The target was the C2 domain of the regulator of G-protein signaling rgs-7, from Caenorhabditis elegans.

Target sequence: KHKDIRGIIFLSMSLCGRRLTLNVQNAAYFCSAARPTSVCSYVSAVLCHRPSSQSSSSSRQYRQRPDECYRTRLVTNCNSPSFDESFYFTFSENCVRDLLIVTVYEMDSNNAEKKRILGCMTFPVSRILKKASQVVGDPF

Starting minibinder sequence: MAEPYVYEDKDGNVAYAIAFPLKLTKKKNEDGEKVINPRLAAILASAKSPEDALRQIEEKFPDDPELIESARRSLL

In silico complex, binder last:
Amino acid sequence: KHKDIRGIIFLSMSLCGRRLTLNVQNAAYFCSAARPTSVCSYVSAVLCHRPSSQSSSSSRQYRQRPDECYRTRLVTNCNSPSFDESFYFTFSENCVRDLLIVTVYEMDSNNAEKKRILGCMTFPVSRILKKASQVVGDPF
Amino acid sequence: MAEPYVYEDKDGNVAYAIAFPLKLTKKKNEDGEKVINPRLAAILASAKSPEDALRQIEEKFPDDPELIESARRSLL
């Protein structure tokens, strides 16, 4: 009756020095014919910092800073949203354990406070740095 | 956690397609990352429906029956 949403989110990344530009381009959602309404969605991008592991504590909480948390505008009732929003992250010297987390949220059209995750991707910052050095890069 | 498909966009930037829950291709690059043809990424980004996407894939990749079959299973 209620069907899962299948979809693809398109991103691009470029790195200049320690500054990452993440462009959230667009998405395509493929919904079953039984679904009566199109998707209301936005995309979140958050840089999560991992504390040093010198402590004997087993707590490994990631930390987030307000200036490293972004979301796109909400695009309502559109199965092919075009966000075209750029987010900027500046990596610190101790960034190799950090994660960039990109999450696609669906907002409930009947309850604006209710949302669910359509997709989530975690990019280790070390992988972002490695990819930049393979093409043409000035890695940190 | 979904593994992204990587490609190079028209401006030369590293680009990613994150498919949830779709399986588009099994091709991998030298680093073991899943890759997607940029023309296929463009079709998926612009298609109006799953049927439209499949029609375009069949038109643009007529000699790749594995891709067409995978797209049919994933989009429909």

Every structure here was predicted, and every verdict on binding was computed from those structures rather than measured.

## Design 1

We began with Y5F and A19P in the binder. The predicted direction for binding was sharply downward, so the starting sequence remained the working design. Y5, on the first strand, had made no steady contact, and A19, on the second, only grazed target G7 and I8. Afterward, no reliable pose emerged. Proline lacks a backbone NH and may have distorted the second strand, which paired with the target, though Y5F could also have contributed.

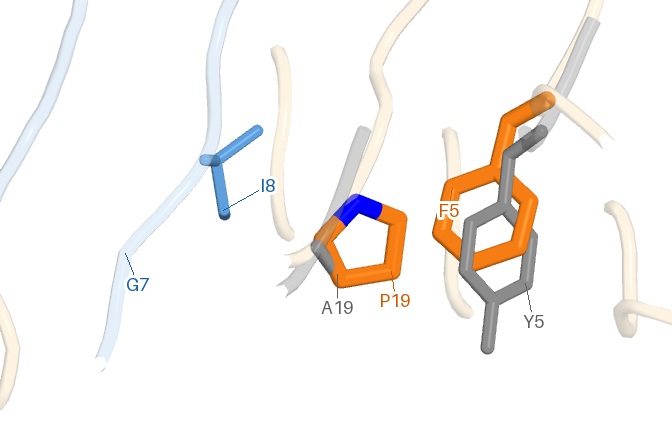
A19P and Y5F with target G7 and I8, showing old side chains in gray, new ones in orange and target residues in blue. Each close-up shows one of several predicted models, with close polar atoms joined by dashes; the text follows the consensus of the predictions, so the two can differ.

## Design 2

V14L with A45K was predicted to leave the binder holding the target more tightly, and this became the working design. On the second strand, L14 kept valine's backbone hydrogen bond to target M13 and its packing against K131. On the first helix, K45 still lay against target F10, and its long, amine-tipped side chain added a hydrogen bond to Q25. That bond was a plausible source of the gain, though leucine may have helped.

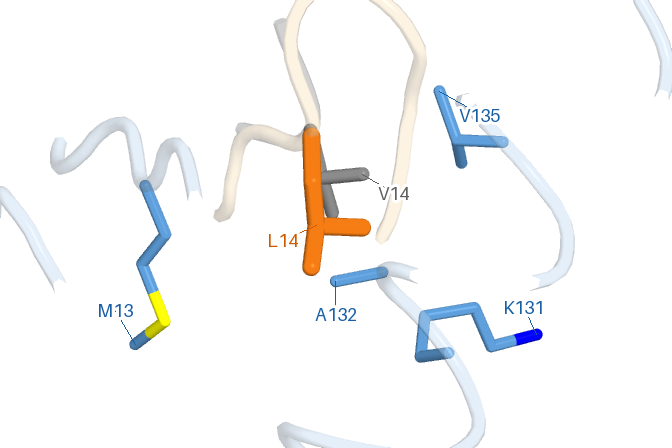
V14L with target M13, K131, A132 and V135.

## Design 3

As I read the prediction, P21G with P50G was a large gain for binding, and both were carried forward. Loop residue P21 had rested on target R6, and P50, in the second helix, on target F30. The glycines hardly touched either, while binder F20 gained contact with target R6 and lost V104. The contacts alone did not explain the gain. Perhaps removing the rigid rings let the binder settle more comfortably.

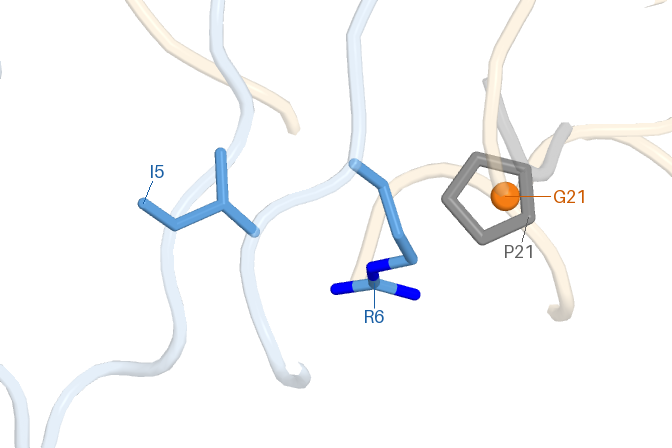
P21G with target I5 and R6.

## Design 4

With K45A and S49M, predicted affinity fell far below that of the working design, which we kept. Alanine at 45 retained the contact with target F10 but could not hydrogen-bond to Q25. Loop position 49 only brushed target F30, as serine or methionine, and binder E33 stopped packing against target K131. The result supported a role for the lysine without isolating it.

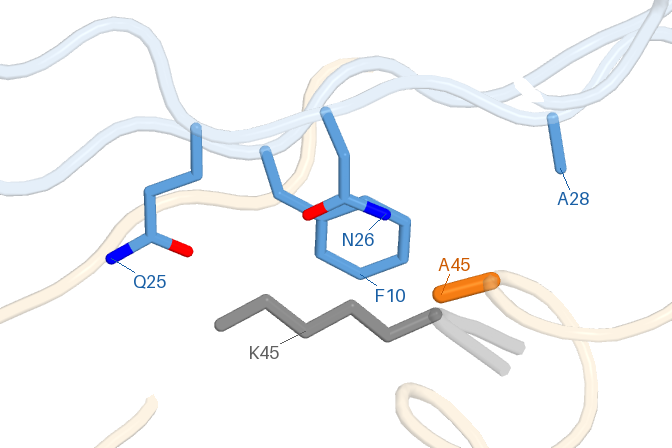
K45A with target F10, Q25, N26 and A28.

## Design 5

Relative to the working design, F20K with K45L was predicted to bind worse, and it was set aside. On the second strand, F20 had packed against target R6, G7, I8, Y29, L118 and G119. Lysine kept the backbone bond to G7 and reached the backbone of L118, but lost that packing, suggesting that the site preferred a hydrophobic group. Binder L45 gave up the bond to target Q25 while packing on F10, N26 and A27.

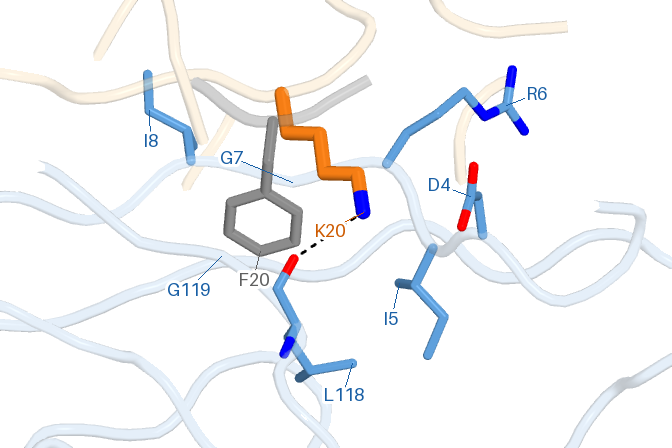
F20K with target D4, I5, R6, G7, I8, L118 and G119.

## Design 6

Here we examined E33S and A53N. Predicted binding was greatly diminished, and neither was kept. From a binder loop, E33 had formed salt bridges with target R127 and K131. Serine, short and uncharged, only skimmed K131. In the second helix, position 53 went from no steady contact to a faint one with target F30. Losing the charge pairing seemed the likelier cause.

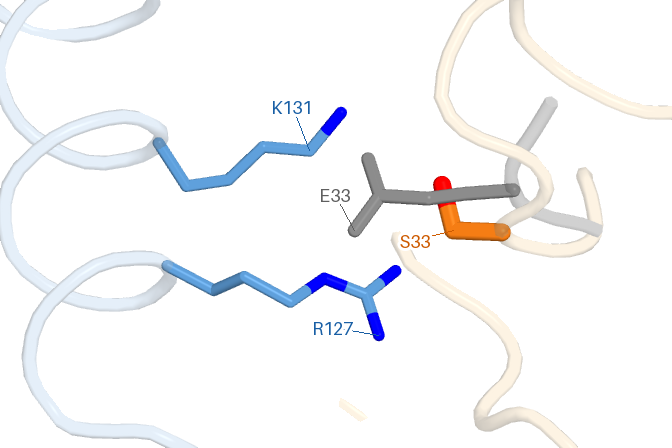
E33S with target R127 and K131.

## Design 7

For G21K with K45L, the computed direction of binding was downward, and the working design stood. Where glycine had scarcely met target R6, K21 packed against it and formed a salt bridge with target D4. L45 again lay on target F10, N26 and A27 without the Q25 bond. The new salt bridge apparently could not offset losing that bond, the loop's flexibility, or both.

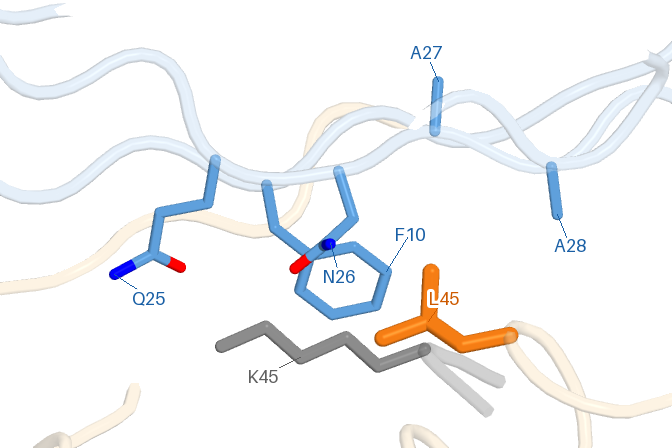
K45L with target F10, Q25, N26, A27 and A28.

## Design 8

D9Q and A53S left the binder with a weaker predicted grip, so both were dropped. On the first strand, D9 had lightly touched target S12 and Q25, whereas Q9 hydrogen-bonded to target K131. Binder S53 just reached target F30, and binder L14 lost its packing on target M13. These mixed changes offered no clear explanation.

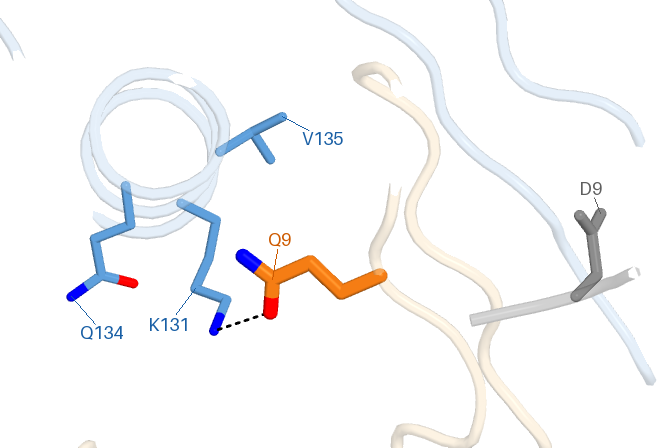
D9Q with target K131, Q134 and V135, with the old binder laid onto the new pose.

## Design 9

To my eye, L44F with G50A was a predicted non-event for binding, and the working design stayed. In the first helix, L44 had contacted target I8, and the larger phenylalanine spread onto F10 and F30 too. Binder A50 packed on target F30, which glycine had only grazed. Meanwhile, binder E33 lost its salt bridge to target R127. This hydrophobic patch seemed to tolerate the added bulk without rewarding it.

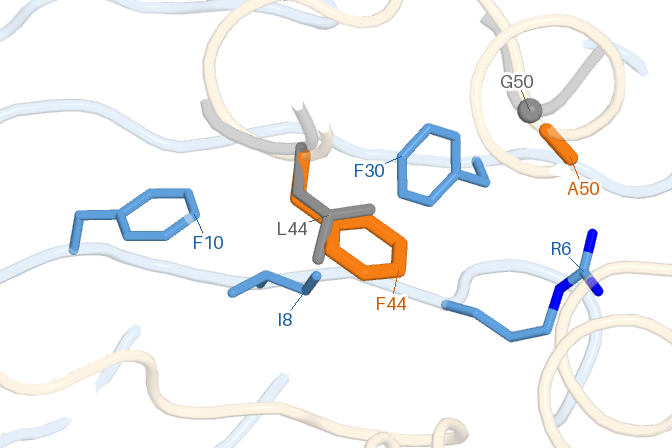
L44F and G50A with target R6, I8, F10 and F30.

## Design 10

With E8V and A15K, modelled affinity declined from the working design, and neither went forward. On the first strand, position 8 traded contact with target F140 for V136. On the second, A15 had barely met target L11 and S12, while K15 packed on S12 and hydrogen-bonded to it. Binder L14 and E33 lost packing on target M13 and K131, respectively. The more positive charge may have been unwelcome, but the cause was unclear.

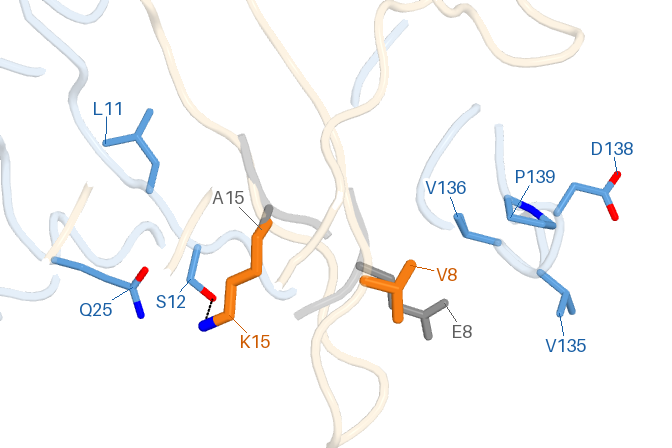
A15K and E8V with target L11, S12, Q25, V135, V136, D138 and P139.

## Design 11

Compared with the working design, F20L with D31Q was expected to bind about the same, and it was not adopted. L20 kept the backbone bond to target G7 and packed on G7, I9 and L118. Loop position 31 stayed marginal, near target K131, and binder E33 lost its salt bridge to target R127. Set beside the lysine result, this suggested that position 20 needed hydrophobicity more than an aromatic ring.

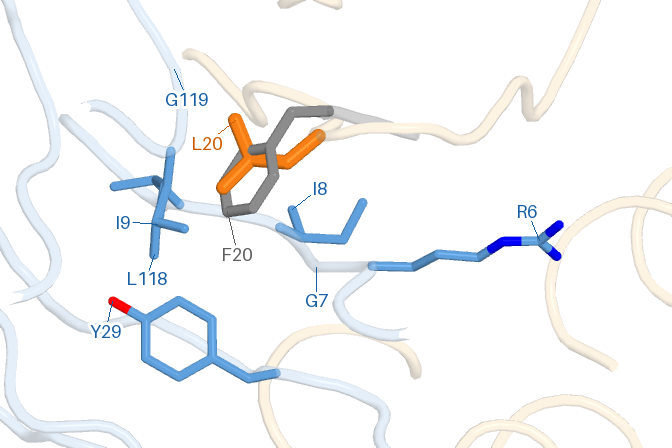
F20L with target R6, G7, I8, I9, Y29, L118 and G119.

## Design 12

Next came K28R and F61L. Binding was predicted to weaken, and both were discarded. Neither loop position touched the target steadily, before or after. Elsewhere, contacts shifted in both directions, with binder A17 and A19 gaining target I8 and binder L22 losing it. Any effect was presumably indirect, perhaps through the binder's own fold.

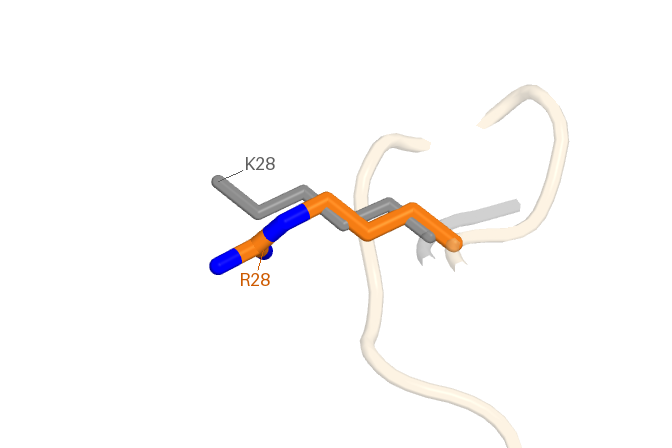
K28R, with no target residue close enough to be drawn.

## Design 13

For L14A with L24F, predicted binding headed downward, leaving the working design in place. A14 preserved the backbone bond to target M13 and the contact with K131, but lost leucine's packing on M13. Loop position 24 only brushed target I8 with either side chain. Alanine may have been too small, or phenylalanine may have disturbed its loop, since binder L22 also lost target I8.

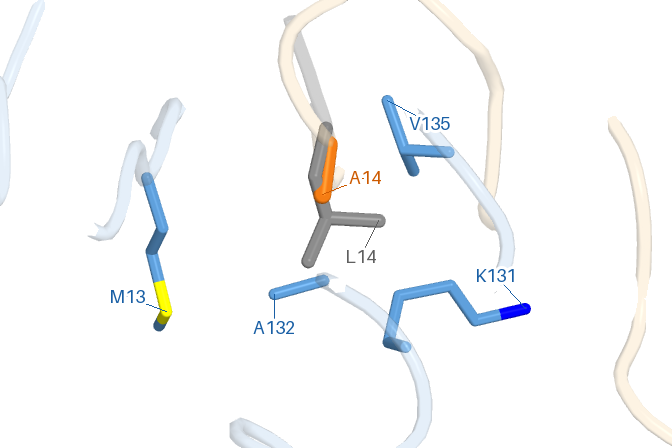
L14A with target M13, K131, A132 and V135.

## Design 14

A19N and G50L were predicted to leave the binder holding on far less tightly, and neither was retained. Like alanine, N19 hardly touched target G7 and I8, while binder L50 now packed on target F30. Binder L22 lost target G7, and binder S74 lost its backbone hydrogen bond to target R6. Extra bulk at either position may have shifted the binder, and asparagine, like proline, is a poor strand former.

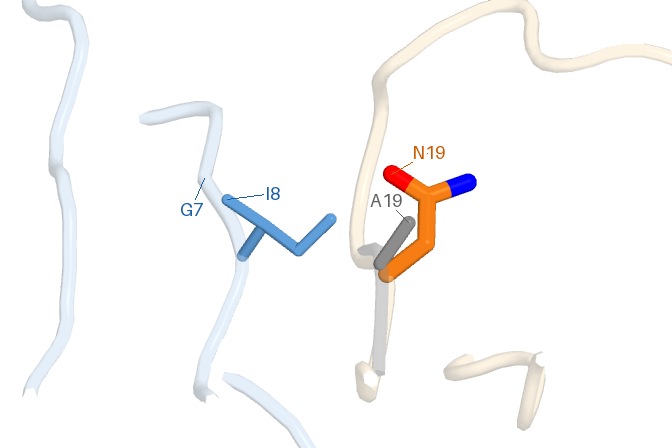
A19N with target G7 and I8.

## Design 15

The way I see it, P4L with N13K was a predicted gain for binding, and it became the working design. On the first strand, P4 had rested on target M121, and leucine reached F123 as well. On the second, N13 had grazed target M13 and S14, whereas K13 made no steady contact. Binder I18 also gained target V102. Fuller coverage of this hydrophobic surface was a reasonable explanation, though the substitutions were never separated.

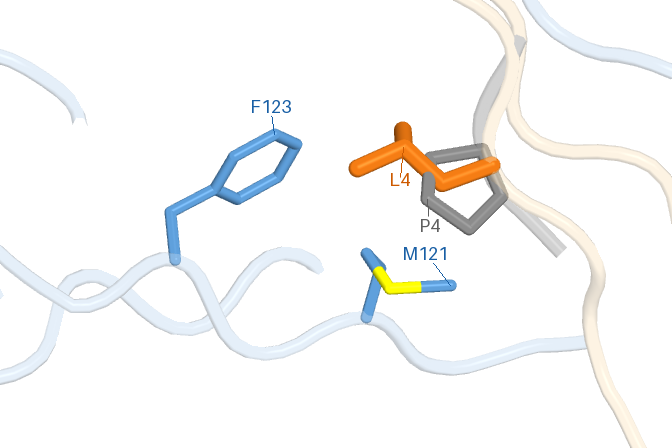
P4L with target M121 and F123.

## Design 16

With L14K and K45P, predicted affinity dropped steeply from the working design, and both were rejected. L14 had bonded to the backbone of target M13 and packed on K131, while binder K45 had engaged target F10 and Q25. Now no pose could be trusted. Lysine may have been repelled by target K131, and proline, unable to bond to Q25, may also have disrupted the first helix.

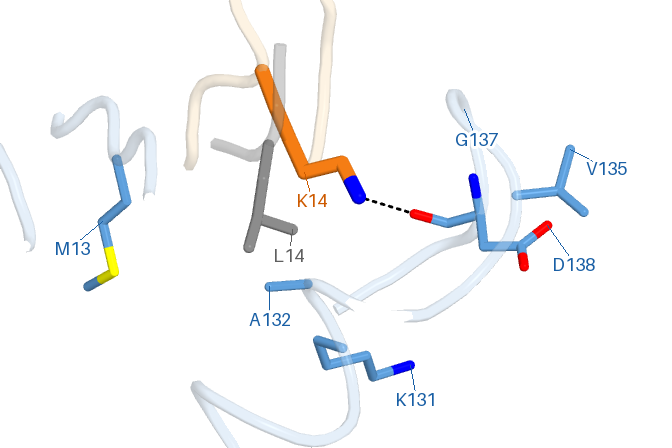
L14K with target M13, K131, A132, V135, G137 and D138.

## What the target wanted

The best overall was design 15, carrying P4L, N13K, V14L, P21G, A45K and P50G. It was predicted to bind far better than the start, with a confidently modelled interface.

Final sequence: MAELYVYEDKDGKLAYAIAFGLKLTKKKNEDGEKVINPRLAAILKSAKSGEDALRQIEEKFPDDPELIESARRSLL

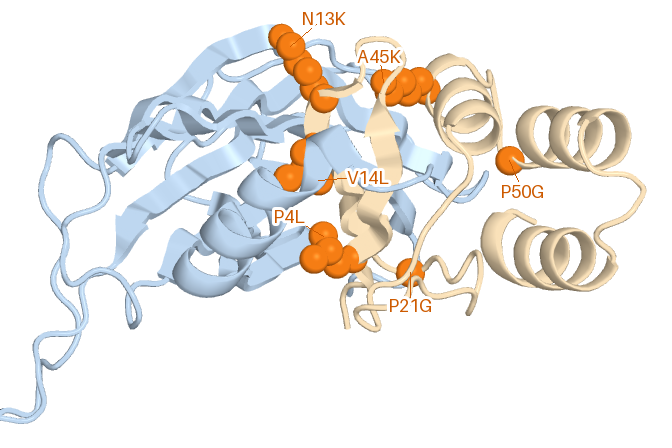
The final complex, with the target pale blue, the binder pale orange and side chains that differ from the start as orange spheres.

Substitutions always came in pairs, so preferences at single positions remained inferences. The predictions favored an intact second strand, with binder L14, Y16, I18 and F20 making backbone bonds to target M13, L11, I9 and G7. They favored hydrophobic side chains there, with leucine an apparent alternative at 20. Binder L4, Y16 and I18 covered target F123, while binder L22, L44 and L75 covered the patch formed by target I8 and F30.

Around that core, the predictions favored an acidic side chain at binder position 33 facing target K131, and lysine at 45 reaching target Q25. They also favored alanine at 19, glycine at 21, and glycine or alanine at 50. They argued against proline at 19 or 45, lysine at 14 or 20, and bulk at 50, and they gave no reason to pursue extra contacts for their own sake.